The surface considered here belongs to a bacterial YCII-related domain-containing protein. It is formed mainly by helical segments near the start of the chain, together with neighboring loops and parts of the strands, and it mixes nonpolar side chains with polar and charged ones. The binder is a nanobody, a single antibody domain with three variable loops, CDR1 to CDR3. Every structure and binding outcome described below comes from computational prediction, and none has been measured.

The target sequence, which may be one domain of the protein, is: MSDVTHYLYKIQPSRPEMLTHGPTPKEAEIVSQHFAYLKQLTEQGVVILAGRTLNTDESSFGIVILQADSETTARQVMNHDPAVKHEVMHAELFPYRIALMAQNDGP

The starting nanobody sequence is: QVQLQESGGGLVQAGGSLRLSCVASGRISSDNRSVWFRQAPGKERKFVAAILDGDTNYAESVKGRFTISRDNAKNTVHLQMNSLKPEDTAVYYCHSFDIISFVTYWGKGTQVTVSS

Modelled complex:
């Protein structure tokens, strides 16, 4: 049980109108920092995958799948996400197992 | 680099109609939501209408009078404004944002003036 090496956090806007009406200037600035944060972590190999659903109603969500050697470390990664830190989005952390992943079959 | 250009503004009598257009000059992904905002003199910019993949949302003050639509072939978004009132007087701005990255674009605005 102590061999968990992946975590997922589910992330959603705190204000649903950010998706339906557009971000406020403050929200846009913070979400830009959030995207840069995830891009940097992906380049470092800490984040394996980041994405979101394309619907804009209240059921919309994003996910971040990351590698960490403990839940404490994973939670720090989640809580330092600028969108979470500044409460533009809220997030929930889960231990995660990658069961299947596509291989080099594309383009 | 995307640039947005509004057109169709002008002076119109109360009860009249105008049709605004917003043409994008660059590639816009299918993930972009198109929005109209308006700004009356001395006021903050306010939401009017938005569209993504046929899903539309309207400010309460314009429901039933304004219709937003998108022509993907012409890379153009329209705002049909009917039953215009003096309180609709404002600069109307076209806005587009990527719902994945939230990269945003704004047009320069087009003036709509509704006289009594």
């Amino acid at each position: 049980m102590s061999d968990v090496t992946h975590y997922l956090y589910k992330i959603q806007p705190s204000r649903p109108e950010m998706l339906t009406h557009g971000p406020t200037p403050k929200e846009a600035e913070i979400v830009s920092q959030h995207f840069a944060y995830l891009k940097q972590l992906t380049e470092q190999g800490v984040v394996i995958l980041a994405g979101r659903t394309l619907n804009t109603d209240e059921s919309s969500f994003g996910i971040v799948i990351l590698q960490a050697d403990s839940e404490t470390t994973a939670r720090q990664v989640m809580n330092h996400d600028p969108a979470v830190k500044h409460e533009v989005m809220h997030a929930e952390l889960f231990p995660y197992r990658i069961a299947l992943m596509a291989q080099n079959d594309g383009p | 680099q995307v640039q947005l250009q509004e057109s169709g503004g002008g002076l119109v009598q109360a009860g009249g109609s105008l049709r605004l257009s917003c043409v994008a000059s660059g590639r816009i992904s299918s993930d972009n939501r198109s929005v109209w905002f308006r700004q009356a003199p001395g006021k903050e910019r306010k939401f009017v209408a938005a569209i993504l993949d046929g899903d539309t949302n309207y400010a309460e003050s314009v429901k039933g009078r304004f219709t937003i639509s998108r022509d993907n072939a012409k890379n153009t978004v329209h705002l049909q404004m009917n039953s215009l009132k003096p309180e609709d007087t404002a600069v109307y701005y076209c806005h587009s944002f990527d719902i994945i990255s939230f990269v945003t674009y704004w047009g320069k605005g087009t003036q709509v003036t509704v006289s009594s």

Residues are numbered sequentially along each chain, without an antibody numbering scheme. Each round introduces one or more mutations into the best nanobody so far, called the reference, and compares the result with it. The first reference is the starting design, which has no reliably predicted position on the target.

In the first round, Ile100Val in CDR3 is computed to be neutral for binding. The mutation shortens a branched, nonpolar side chain by one carbon. Neither version settles into a dependable complex, so there are no contacts to compare, and the starting design remains the reference.

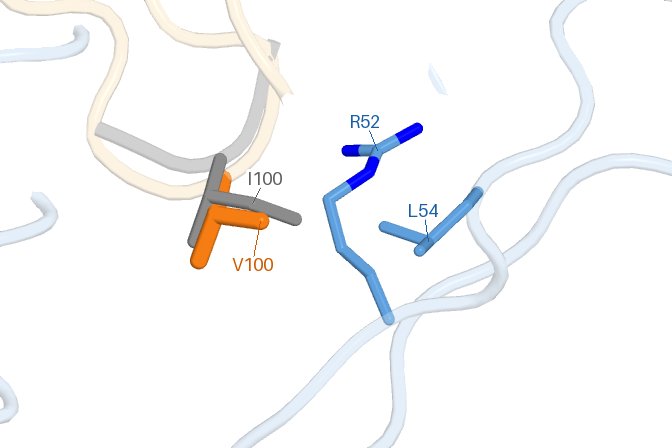
Ile100Val near target Arg52 and Leu54, with the old side chain in gray, the new one in orange and the target's residues in blue. Each close-up shows one of several predicted models, with close polar atoms joined by dashes; the text follows the consensus of the predictions, so the two can differ.

Upon mutation Phe102Tyr, also in CDR3, the complex is predicted to form less readily. Tyrosine keeps the aromatic ring and adds a polar hydroxyl at its tip. The placement of the nanobody is uncertain with either residue, so contacts cannot explain the decline. Phe102 is retained.

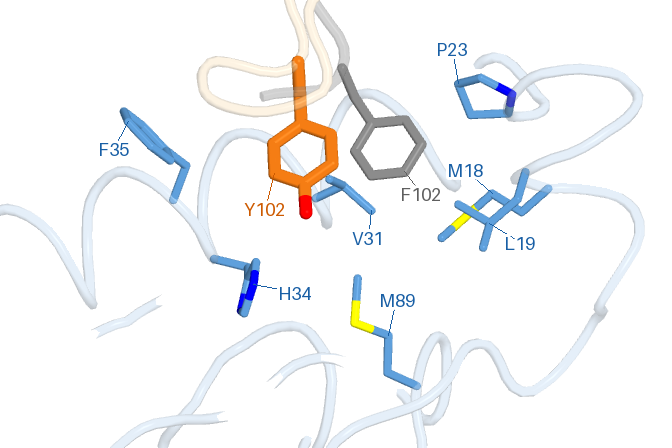
Phe102Tyr with target Met18, Leu19, Pro23, Val31, His34, Phe35 and Met89.

The modeled complex suggests that Ser101Thr tightens binding relative to the reference. A well-defined arrangement now emerges, in which this CDR3 threonine rests against Phe35 on a target helix. Threonine keeps the hydroxyl of serine and adds a methyl group, which plausibly supplies a nonpolar surface for the aromatic ring. Its branching may also restrict the motion of the loop. The Thr101 design becomes the reference.

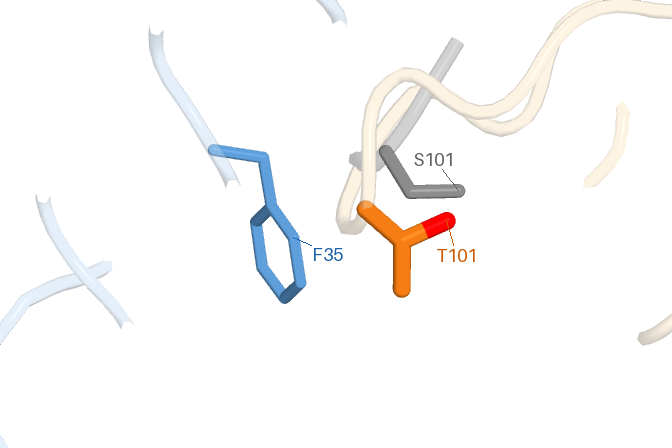
Ser101Thr beside target Phe35.

Computed against this new reference, Ile100Val leaves binding about the same. Isoleucine lies against target Arg52 and Leu54, whereas the shorter valine only grazes them. Nanobody Phe102 meanwhile gains a contact with Arg52. Either that gain offsets the loss or the extra carbon contributes little, and the mutation is not carried forward.

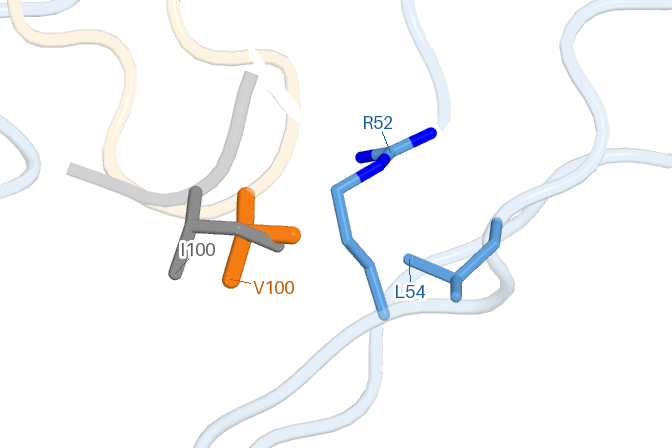
Ile100Val beside target Arg52 and Leu54.

With Ile99Phe, the complex is predicted to form far less readily. Ile99, in CDR3, makes a nonpolar contact with Leu54 in a target loop, and with phenylalanine in its place the nanobody no longer docks convincingly. Both residues are hydrophobic, so the likely difficulty is shape: a broad, rigid ring may not fit where an aliphatic chain does. The reference is unchanged.

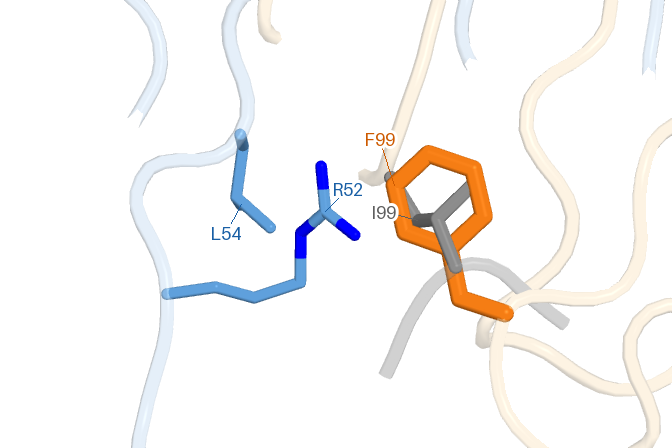
Ile99Phe near target Arg52 and Leu54.

Modeling indicates that Ile100His loosens binding. Isoleucine's contacts with target Arg52 and Leu54 give way to a complex whose arrangement is uncertain. A polar imidazole ring is probably a poor partner for a leucine and the hydrocarbon stem of an arginine, and it may also crowd a site that accepted the smaller valine. Ile100 stays.

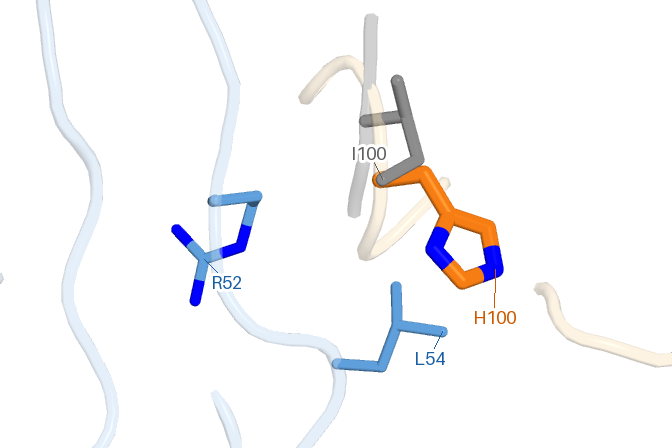
Ile100His near target Arg52 and Leu54.

The combined CDR3 mutation Ile99Leu/Ile100Val/Thr104Asn is computed to be strongly favorable for binding. Where Ile99 touched target Leu54, Leu99 lies against target Leu19 and forms a backbone hydrogen bond to Arg52. Val100 again only brushes Arg52 and Leu54. Thr104 made glancing contact with target Pro23 and Ala28, whereas Asn104 sits against Ala28 and hydrogen-bonds both to its backbone and to target Ser32. The amide of asparagine reaches farther than the hydroxyl of threonine and can both donate and accept hydrogen bonds, which suits these polar groups on the helix.

Contacts also appear outside CDR3. Nanobody Arg45, in the framework, meets target Pro25, while Asn57 in CDR2 hydrogen-bonds to the backbone of target Thr20 and rests on His21. This suggests that the whole domain seats more closely. Ile100Val was neutral alone, which points toward the other mutations, but the gain cannot be assigned to any one of them. All three are carried into the new reference.

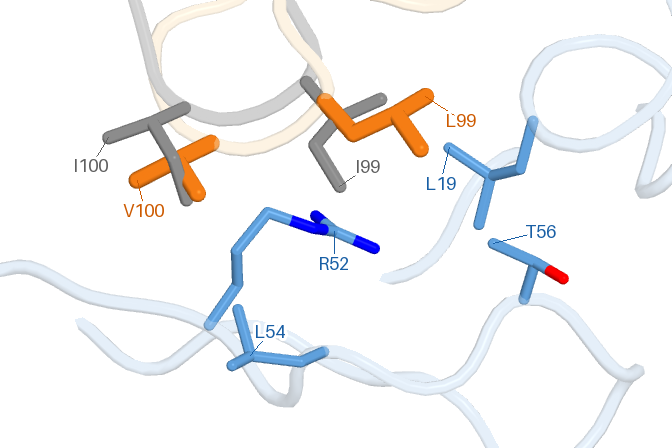
The Ile99Leu and Ile100Val mutations with target Leu19, Arg52, Leu54 and Thr56.

After Thr101Ile, the complex is predicted to form much less readily. Threonine's contact with target Phe35 is replaced by no dependable binding arrangement at all. Isoleucine is branched in the same way and might seem a natural partner for an aromatic ring, but it is larger and lacks the hydroxyl. Either crowding or the loss of polarity could be responsible. Thr101 is kept.

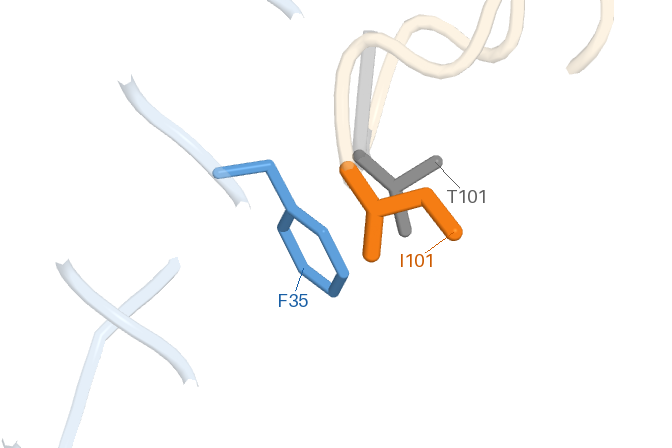
Thr101Ile near target Phe35.

The model suggests that Thr101Ala greatly loosens binding. The nanobody again loses its defined placement, this time with a side chain that may be too short to cover target Phe35. Since serine, alanine and isoleucine each fare worse than threonine, the position appears to need some combination of its size, branching and hydroxyl. The reference stands.

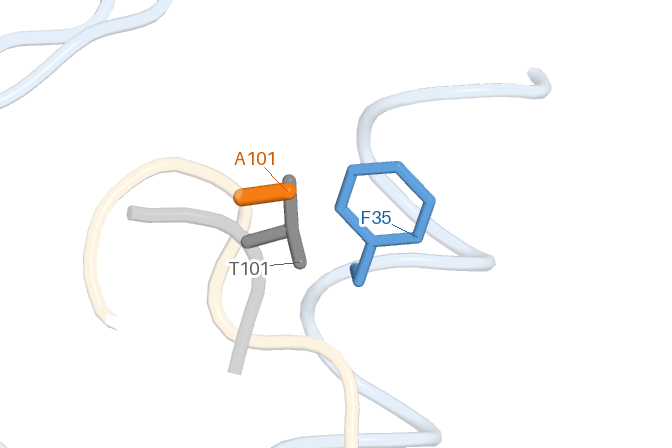
Thr101Ala near target Phe35.

For Asn104His, the computed effect on binding is strongly negative. Asparagine hydrogen-bonds to target Ser32 and the backbone of Ala28, whereas the histidine variant yields no trustworthy complex. Histidine can form hydrogen bonds too, but its ring is bulkier and presents its nitrogens in different directions, so it probably cannot reproduce the fit of the amide. The mutation is discarded.

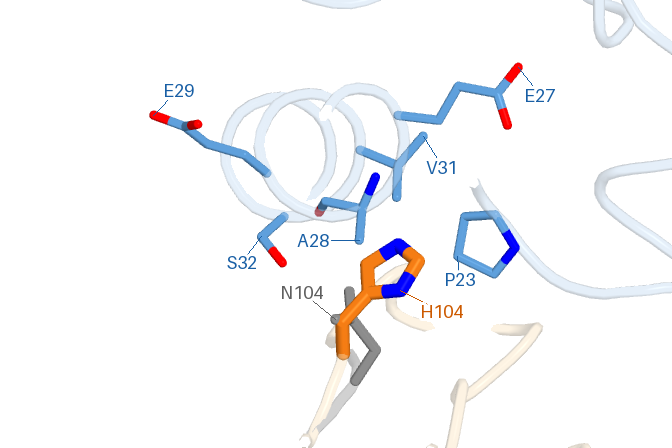
Asn104His, with the variant laid onto the earlier design's pose, near target Pro23, Ala28, Val31 and Ser32.

Upon Asn104Val, the complex is expected to form far less readily. Valine is compact, but its side chain cannot hydrogen-bond to target Ala28 or Ser32, and the predicted docking becomes unreliable. Taken with the histidine result and the slight contact made by the original threonine, this implies a need for polar groups of the right reach and orientation. Asn104 remains.

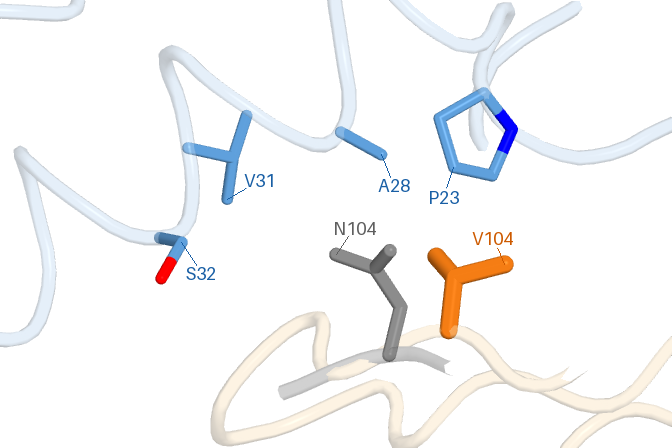
Asn104Val near target Pro23, Ala28, Val31 and Ser32.

The modeled complex suggests that Phe102Tyr weakens binding relative to the current reference. Both rings occupy a pocket lined by target Met18, Leu19, Val31, His34, Arg52 and Met89, so the identity of the contacts does not explain the difference. One reasonable inference is that the hydroxyl enters largely nonpolar surroundings, giving up water without finding a good partner. This would agree with the same mutation's outcome in the starting design. Phe102 is retained.

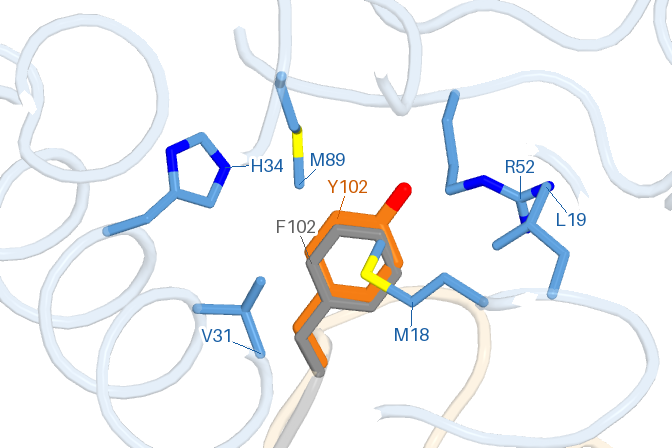
Phe102Tyr among target Met18, Leu19, Val31, His34, Arg52 and Met89.

Computed against the reference, Asn57His in CDR2 is favorable for binding. Asparagine hydrogen-bonds to the backbone of target Thr20 and touches His21. Histidine gives up that bond but lies against both residues. The broader face of the ring seems to be worth more here than the hydrogen bond, perhaps because water competes for polar groups at this site. The His57 design becomes the reference.

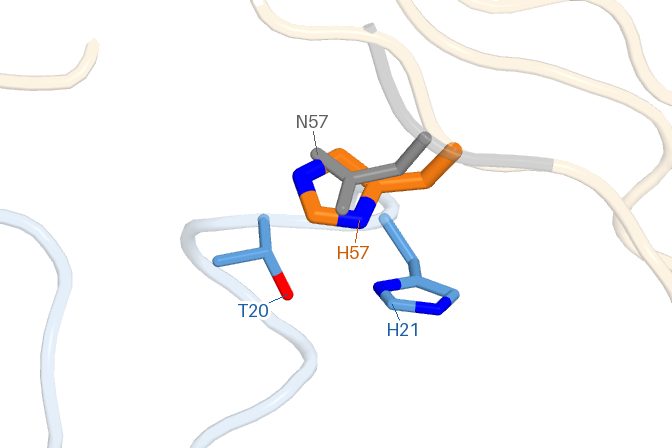
Asn57His beside target Thr20 and His21.

With Asn32Thr in the nanobody's CDR1, the complex is predicted to form more readily. Neither residue makes a persistent contact with the target, so the interface offers no direct explanation. An effect on the shape of CDR1 is possible but remains conjecture. The mutation is carried into the reference.

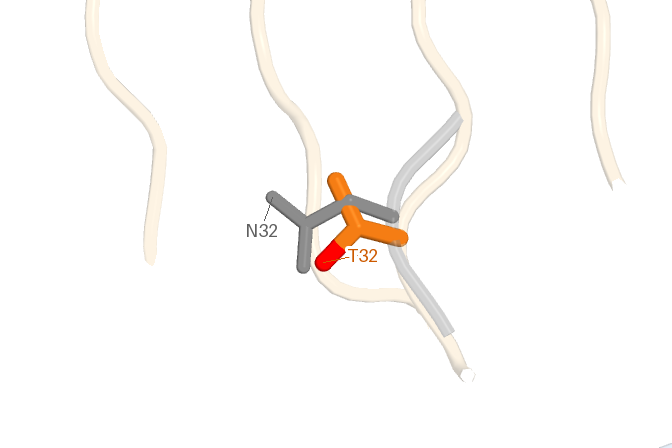
Asn32Thr in the nanobody, with no target residue close enough to be drawn.

Modeling indicates that Val100Ala leaves binding essentially unchanged. Alanine, like valine, only skims target Arg52 and Leu54. Elsewhere, nanobody Asp31 gains a contact with target Leu54, while nanobody Phe102 loses its contact with target His34. The similar outcomes for isoleucine, valine and alanine suggest that this side chain bears little of the interface. The reference keeps Val100.

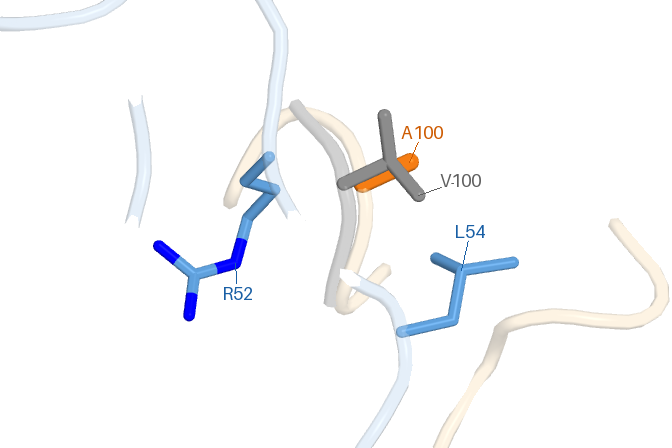
Val100Ala beside target Arg52 and Leu54.

For Phe97Trp in CDR3, the computed outcome is negative for binding. Phenylalanine lies against target Met18, Pro23 and Val31. Tryptophan keeps these contacts and extends to Leu19 and Gly22, and nanobody Phe37 also reaches Gly22. However, nanobody Arg33 loses its hydrogen bond to the backbone of target Thr20, and nanobody Val35 and Ala50 lose contact with target His21. The larger ring appears to gain local contact by displacing a neighboring part of the interface. Phe97 stays.

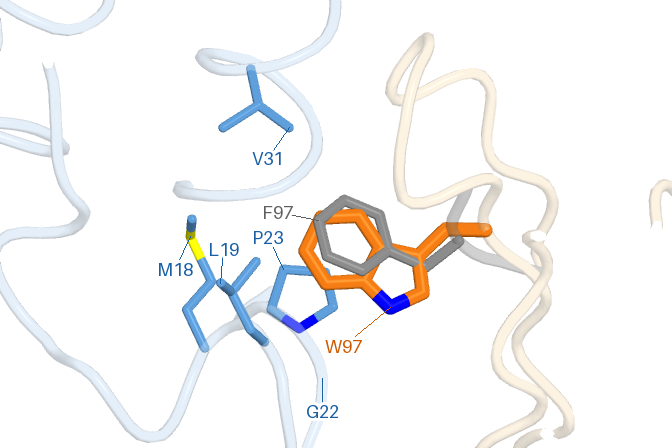
Phe97Trp among target Met18, Leu19, Gly22, Pro23 and Val31.

The best design overall is therefore Asn32Thr/Asn57His/Ile99Leu/Ile100Val/Ser101Thr/Thr104Asn. It is predicted to bind far better than the starting nanobody, and its interface is modeled with confidence.

Its sequence is: QVQLQESGGGLVQAGGSLRLSCVASGRISSDTRSVWFRQAPGKERKFVAAILDGDTHYAESVKGRFTISRDNAKNTVHLQMNSLKPEDTAVYYCHSFDLVTFVNYWGKGTQVTVSS

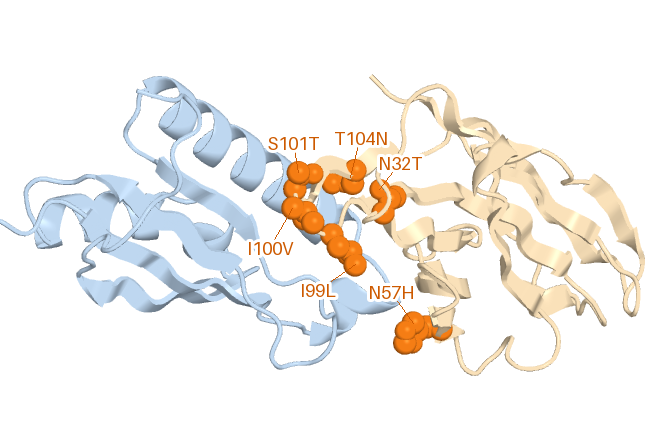
The whole final complex, with the target in pale blue, the nanobody in pale orange and the side chains that differ from the start as orange spheres.

For this target, the predictions favor a CDR3 that fits closely sized side chains against a largely nonpolar surface. Phenylalanine at nanobody position 102 fills the pocket around target Met18, Leu19, Val31 and Met89, and phenylalanine at 97 covers Met18, Pro23 and Val31. An aliphatic residue at 99, leucine in the best design, meets target Leu19 while its backbone bonds to Arg52. Threonine at 101 contacts target Phe35, as does the neighboring Val103, and asparagine at 104 anchors the loop to target Ala28 and Ser32. Position 100 accepts small or medium aliphatic side chains.

Beyond CDR3, the models favor histidine at nanobody position 57 against target Thr20 and His21, and threonine at 32 for reasons the contacts do not reveal. They also support preserving the hydrogen bonds from nanobody Arg33 to the backbone of target Leu19 and Thr20, and the enclosure of target His21 by nanobody Val35, Phe47 and Ala50. They disfavor tryptophan at 97, rings at 99, 100 and 104, a ring hydroxyl at 102, and purely nonpolar replacements for Thr101 or Asn104. On this surface, predicted binding appears to depend more on matching shape and polarity than on adding bulk.